User: The target is an anti-sigma factor antagonist from the PVC group.

Target sequence: MKIEVRNESGVAIIKPDGRMDFNALSEFTGALNRSIQEGANKILIDFSSLEYMSSAGIRALMEGMKRLEPRHGVMAFCDLHPQIKELFEVVQLNKIFPIYSSEFEALDALMS

Starting nanobody, numbered sequentially: EVQLVESGGGLVQAGGSLRLSCVASGITLENNIVAWYRQPPGNERDWVATILSDFAFYADSVKGRFTVSRDNAKNTLYLQMNSLEPEDTATYYCWDYDANIWGQGTLVTVSS

Co-folded model of the target and the binder:
């Protein structure tokens, strides 16, 4: 799995590509934690190329959200594949996180 | 070799209670996303409740009446159903997200 990280006008964008196995989970968690440590308060996770996320991946997202909460940070998502969308629904992340249909719409919302 | 087996269904009067069990073999439930779904007669399967680690999530229709729990020593997921209503009549299924497997289902019939 490949993880792209970039910044767009104060938004840290993290884009995992492929399937989130144990090695990819460590790389994803590392990228997320590093962005938070570097002071990112707006994190967009682009799931357009993510086909699978394990239960451990969901736990990592929840931990990242808890790290942002004290400084009123935002974690948002875009381009969820149907399997990932269903996963978010059964753990009710779709009710607490902003979810957008595209990276462009997400950035537009997060930059305003 | 991986298997989920539900039990505890039956006929119960409205206002009554039932406890469903889902015993897993070939996988360990402790750290997985594991859920209960139900399929009312002639209808599609609906999400009921999910457990992830110590987090429990519920559909609005069952919140406050149903409780999901897990006994890690027995590798068993439970669904305690209280204040049952006729609309709770369904075949109840256990689902493990990471393995993407379903149990055979257990029928719950709630009469007036």
């Amino acid at each position: 799995m490949k993880i792209e990280v970039r910044n767009e006008s104060g938004v840290a964008i993290i884009k995992p590509d492929g399937r989130m196995d144990f090695n990819a989970l460590s790389e994803f968690t590392g990228a997320l934690n590093r962005s938070i440590q570097e002071g990112a308060n707006k994190i967009l996770i682009d799931f357009s190329s993510l086909e699978y996320m394990s239960s451990a991946g969901i736990r990592a997202l929840m931990e990242g959200m808890k790290r942002l909460e004290p400084r009123h940070g935002v974690m948002a998502f875009c381009d969820l594949h149907p399997q990932i969308k269903e996963l978010f629904e059964v753990v009710q992340l779709n009710k607490i996180f902003p979810i957008y249909s595209s990276e462009f719409e997400a950035l537009d919302a997060l930059m305003s | 070799e991986v298997q989920l087996v539900e039990s505890g269904g039956g006929l119960v009067q409205a206002g009554g209670s039932l406890r469903l069990s889902c015993v897993a073999s070939g996988i360990t439930l402790e750290n997985n996303i594991v859920a209960w779904y139900r399929q009312p007669p002639g209808n599609e399967r609906d999400w009921v409740a999910t457990i992830l680690s110590d987090f429990a999530f519920y559909a609005d229709s069952v919140k406050g009446r149903f409780t999901v729990s897990r006994d890690n020593a027995k590798n068993t997921l439970y669904l305690q159903m209280n204040s049952l209503e006729p609309e709770d009549t369904a075949t109840y299924y256990c689902w493990d997200y990471d393995a993407n497997i379903w149990g055979q289902g257990t029928l719950v019939t709630v009469s007036s």

Expert: All structures and binding outcomes here are computed predictions, and none is measured experimentally.

User: What does Y97H in the binder's CDR3 do?

Expert: Predicted binding is stronger. Like tyrosine, histidine hydrogen-bonds to the backbone of target M53 and rests against S54 and L87. It no longer packs against target Y52 or M53, while binder D98 gains contact with S54. The smaller ring may fit more easily beside this target loop. The Y97H design becomes the parent.

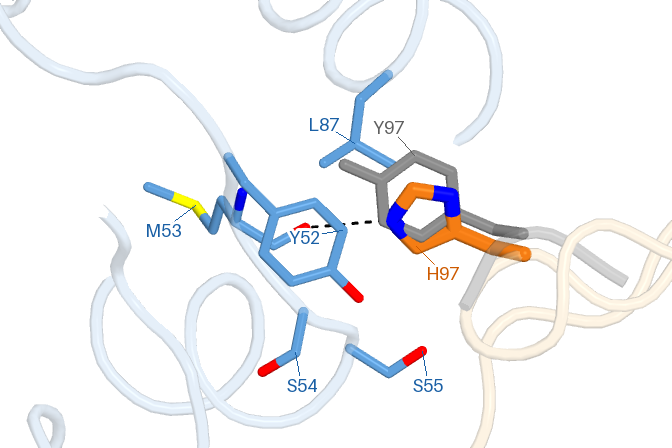
Y97H beside target Y52, M53, S54, S55 and L87, with the old side chain gray, the new one orange and the target blue. Dashes in these pictures mark polar contacts in a single prediction; some don't hold up in repeat predictions, and the text doesn't count them.

User: What about L52M in CDR2 together with H97Y?

Expert: Predicted binding is much weaker, so the parent stays. Binder L52 lies against target I58 and R59, whereas methionine touches I58 and M62. The restored tyrosine regains target Y52, and binder D98 swaps its S54 contact for a hydrogen bond to that same Y52. The reversal undoes the previous gain, and methionine may add to the cost.

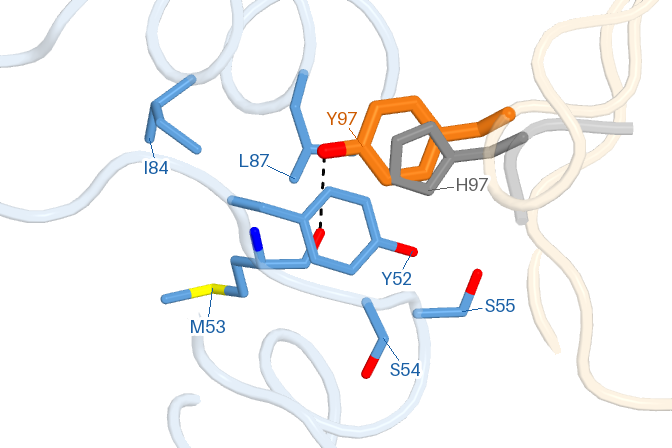
H97Y near target Y52, M53, S54 and L87.

User: And N31Q/L52Q, in CDR1 and CDR2?

Expert: This pair weakens predicted binding. Binder Q31 keeps the backbone hydrogen bond to target R59 but stops packing against it. Binder Q52 trades leucine's contacts with I58 and R59 for a hydrogen bond to the target S55 backbone, and the salt bridge from binder D60 to target K95 disappears. A polar amide may cover this greasy patch poorly, though neither substitution is isolated.

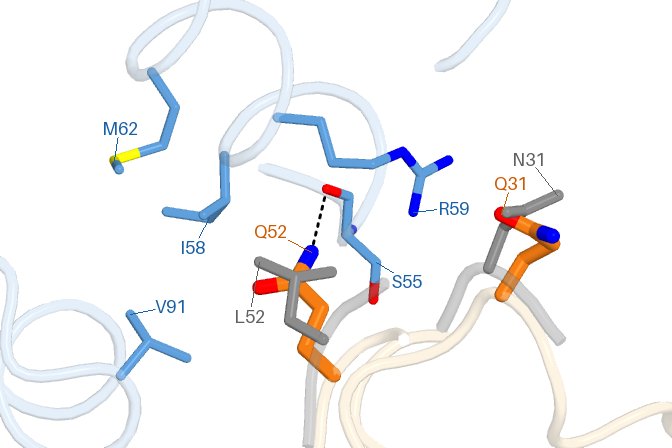
N31Q/L52Q near target S55, I58 and R59.

User: What happens with I33A in CDR1?

Expert: Predicted binding is weaker. The backbone hydrogen bond to target S55 survives, but alanine cannot reach the surface that isoleucine covers on S55, I58 and V91. Losing that largely hydrophobic packing is the likely cost.

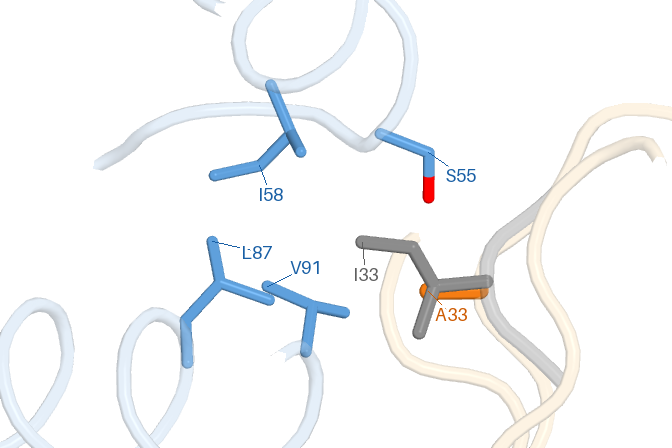
I33A facing target S55, I58, L87 and V91.

User: How does L52Q/H97F fare?

Expert: Predicted binding is far weaker, and the model finds no reliable placement for the binder, so new contacts cannot be read. Glutamine replaces the leucine against target I58 and R59, and phenylalanine lacks a polar group for histidine's hydrogen bond to the M53 backbone. Either could matter.

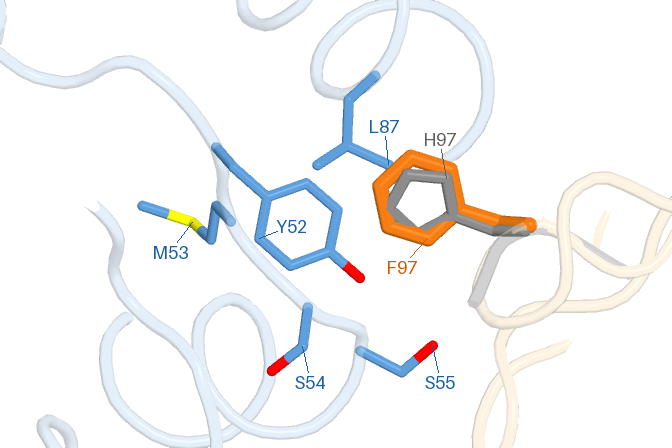
H97F, laid onto the parent's pose, near target M53, S54 and L87.

User: What does D98T in CDR3 do?

Expert: It greatly weakens predicted binding, again leaving the pose uncertain. In the parent, aspartate sits against target S54 and S55 and hydrogen-bonds to both the side chain and backbone of S55. Threonine is neutral and branched, and probably cannot reproduce the carboxylate's hold at the start of this helix.

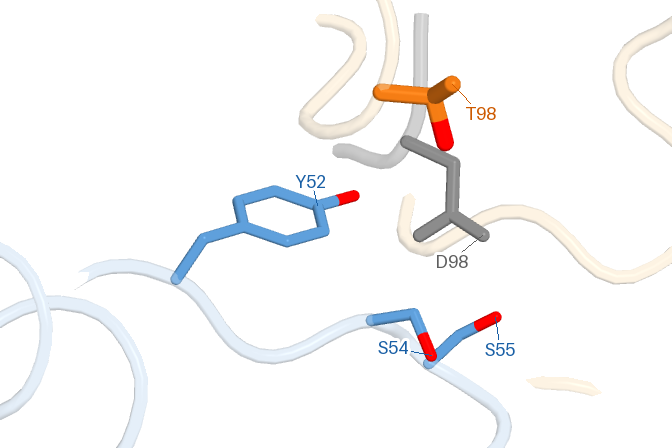
D98T beside target Y52, S54 and S55.

User: And Y58S in the binder's CDR2?

Expert: Predicted binding is essentially unchanged, and the parent stays. Binder Y58 hydrogen-bonds to target Q92 through its backbone, while serine makes no lasting contact. Neither that bond nor the ring seems to contribute much.

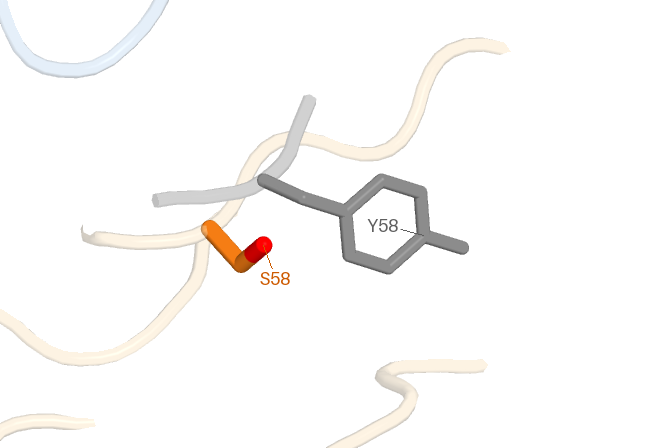
Y58S, with no target residue close enough to draw.

User: What comes of N31Q/L52V?

Expert: The prediction is for much weaker binding. Binder Q31 loses the backbone bond and only grazes target R59, while V52 just brushes I58, R59 and M62. The salt bridge from binder D60 to target K95 also goes. Valine is hydrophobic but may be too short to replace leucine, although Q31 could share the blame.

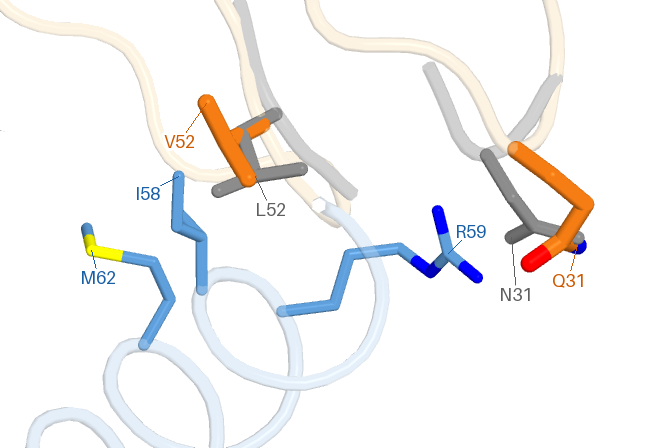
N31Q/L52V near target I58, R59 and M62, with the old binder laid onto the new pose.

User: What about N31G/F55Y, in CDR1 and CDR2?

Expert: Predicted binding becomes stronger. Glycine gives up asparagine's packing on target R59 but keeps the backbone hydrogen bond, which needs no side chain. Binder Y55 lies against target M62 as phenylalanine does, and adds a hydrogen bond to K66. The new hydroxyl is a plausible contributor, but the credit belongs to the pair. Both substitutions join Y97H in the new parent.

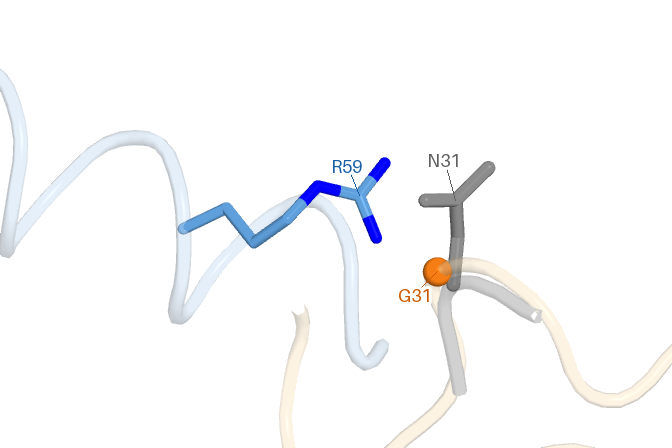
N31G beside target R59.

User: How does V34N/F57R, also in CDR1 and CDR2, compare?

Expert: Predicted binding stays about level, and neither substitution is kept. Binder position 34 has no persistent target contact before or after. Binder F57 rests against target V91 and Q92, while arginine keeps only Q92. Binder W47 loses target V90, but binder Y55 now packs against V91 and hydrogen-bonds to its backbone, perhaps compensating.

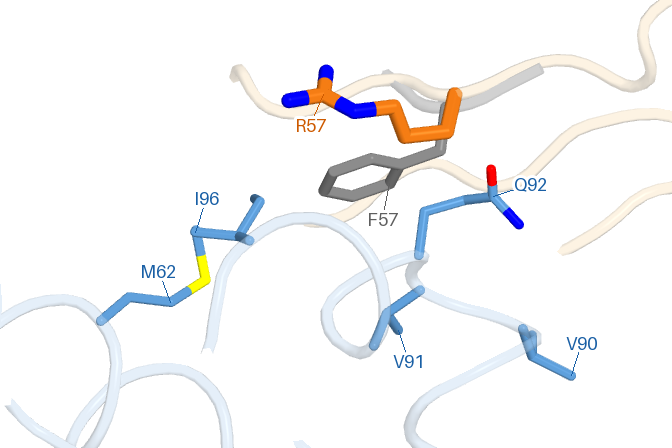
F57R near target M62, V90, V91 and Q92.

User: And F57R alone?

Expert: Predicted binding is far weaker. Arginine again keeps target Q92 and loses V91, this time with no new contacts from binder Y55. Leaving the hydrophobic V91 less covered may be the cost. V34N apparently offsets it in the previous round, though no direct contact explains how.

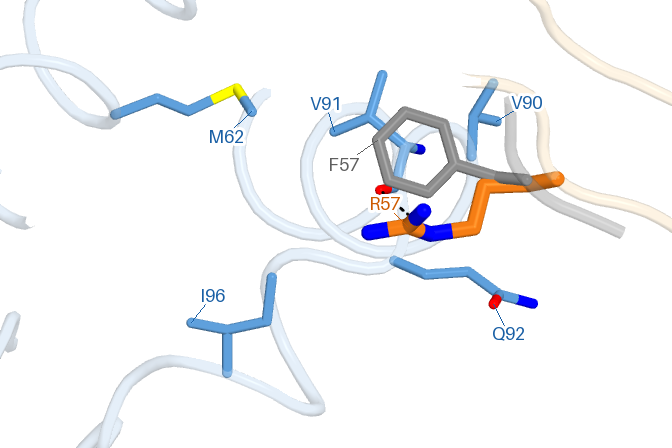
F57R alone, near target V90, V91 and Q92.

User: What does F57I do?

Expert: It also makes predicted binding much weaker. Isoleucine still touches target V91 and Q92, but binder W47, in the framework, loses its packing on V90 and Q92. Hydrophobicity alone seems insufficient, and the flat ring may help seat the surrounding surface.

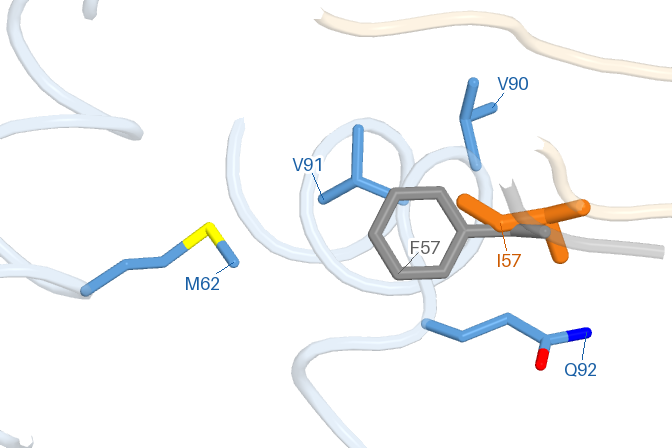
F57I near target M62, V90, V91 and Q92.

User: What happens with G31R in CDR1 plus W95Y in CDR3?

Expert: Predicted binding weakens sharply. Binder R31 hydrogen-bonds through its backbone to target S55 as well as R59, and Y95 loses tryptophan's faint contact with V90. Binder Y37 gains a bond to target E86, but binder I33 loses its bond to S55, H97 its bond to M53, and L52 its packing on R59. A bulky positive residue beside target R59 may unsettle the loops, but its effect cannot be separated from that of W95Y.

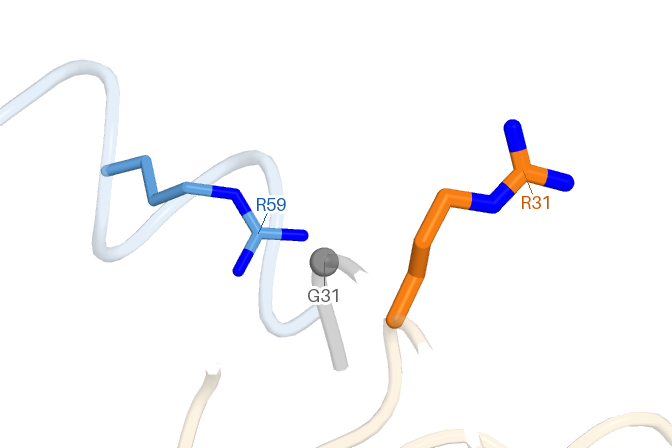
G31R beside target R59.

User: And F57W/D98G?

Expert: Predicted binding is weaker, and the binder shifts position. Tryptophan extends beyond target V91 and Q92 to M62, L93 and I96, and hydrogen-bonds to the V91 backbone. Binder W47 gains packing on target K95, and binder Y55 on E63 and K66. However, glycine loses aspartate's hold on target S54 and S55, binder G31 and I33 lose their backbone bonds, and I33 leaves I58. The broader ring contact apparently does not repay these losses.

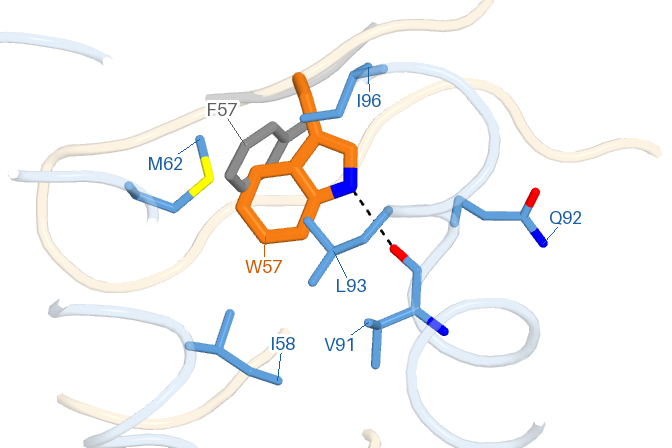
F57W near target M62, V91, Q92, L93 and I96, with the old binder laid onto the new pose.

User: What does D98T do in the current parent?

Expert: Once more, predicted binding is much weaker. Threonine only skims target Y52, abandoning S54 and S55. Binder G31 moves its backbone bond from target R59 to S55, binder I33 exchanges its S55 bond and I58 packing for contact with L87, and binder L52 gains contact with S55. This suggests that aspartate helps hold the neighboring loops in register.

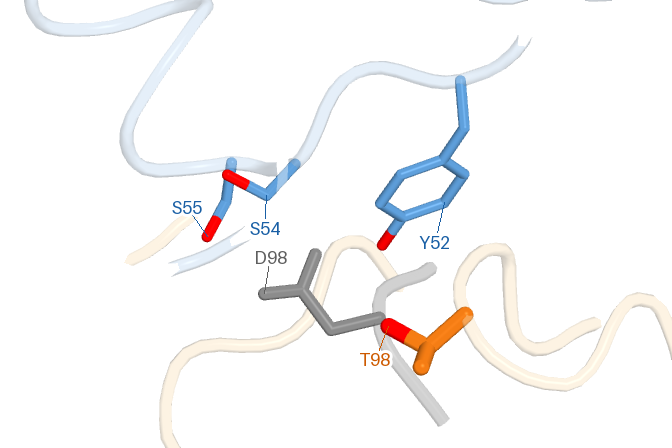
D98T in the N31G/F55Y/Y97H parent, near target Y52, S54 and S55.

User: How about L52A/Y55E in the binder's CDR2?

Expert: Predicted binding is far weaker. Alanine touches target V91 in place of I58 and R59. Glutamate loses tyrosine's contacts with M62 and K66, forming no steady salt bridge despite the lysine's opposite charge. Binder Y37 gains a hydrogen bond to target E86, which seems too little to offset uncovering this helix face.

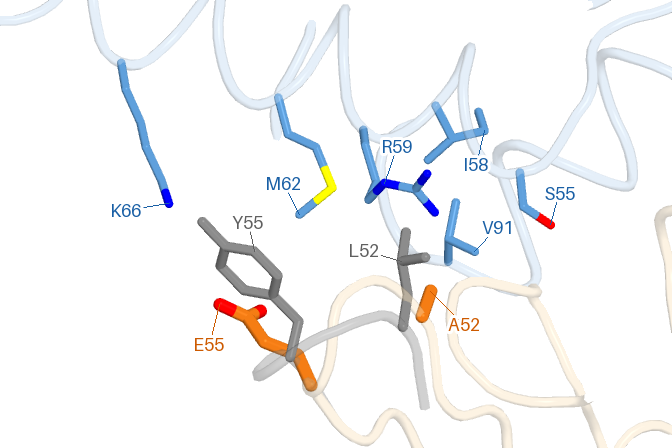
L52A/Y55E near target I58, R59, M62, K66 and V91.

User: Which design is best overall?

Expert: It is the N31G/F55Y/Y97H design, with a confidently modelled interface and far stronger predicted binding than the starting nanobody.

Final sequence: EVQLVESGGGLVQAGGSLRLSCVASGITLEGNIVAWYRQPPGNERDWVATILSDYAFYADSVKGRFTVSRDNAKNTLYLQMNSLEPEDTATYYCWDHDANIWGQGTLVTVSS

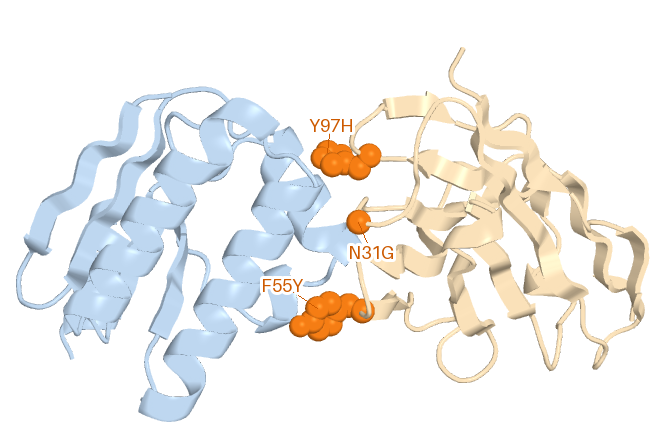
The whole final complex, with the target pale blue, the binder pale orange and the changed side chains as orange spheres.

User: What does this target want from a binder?

Expert: The predictions favor compact polar side chains around target M53, S54 and S55: histidine at binder 97 to bond with the M53 backbone, and aspartate at 98 to engage S55.

On the hydrophobic surface, they favor isoleucine at binder 33 against target I58 and V91, leucine at 52 against I58 and R59, and phenylalanine at 57 against V91 and Q92. Binder W47 packs against V90 and Q92, and binder T50 bonds to the V90 backbone. Glycine at binder 31 and tyrosine at 55 are favored as a pair, keeping the backbone bond to target R59 while covering M62 and reaching K66. Binder 58 tolerates serine.

The predictions argue against shrinking binder I33, replacing D98, or putting isoleucine or an unaccompanied arginine at 57. Every design that replaces binder L52 or puts a long side chain at 31 also has weaker predicted binding, though each carries a second substitution. Extra contacts are not favored when they come at the expense of the hydrogen bonds around target M53, S55 and R59.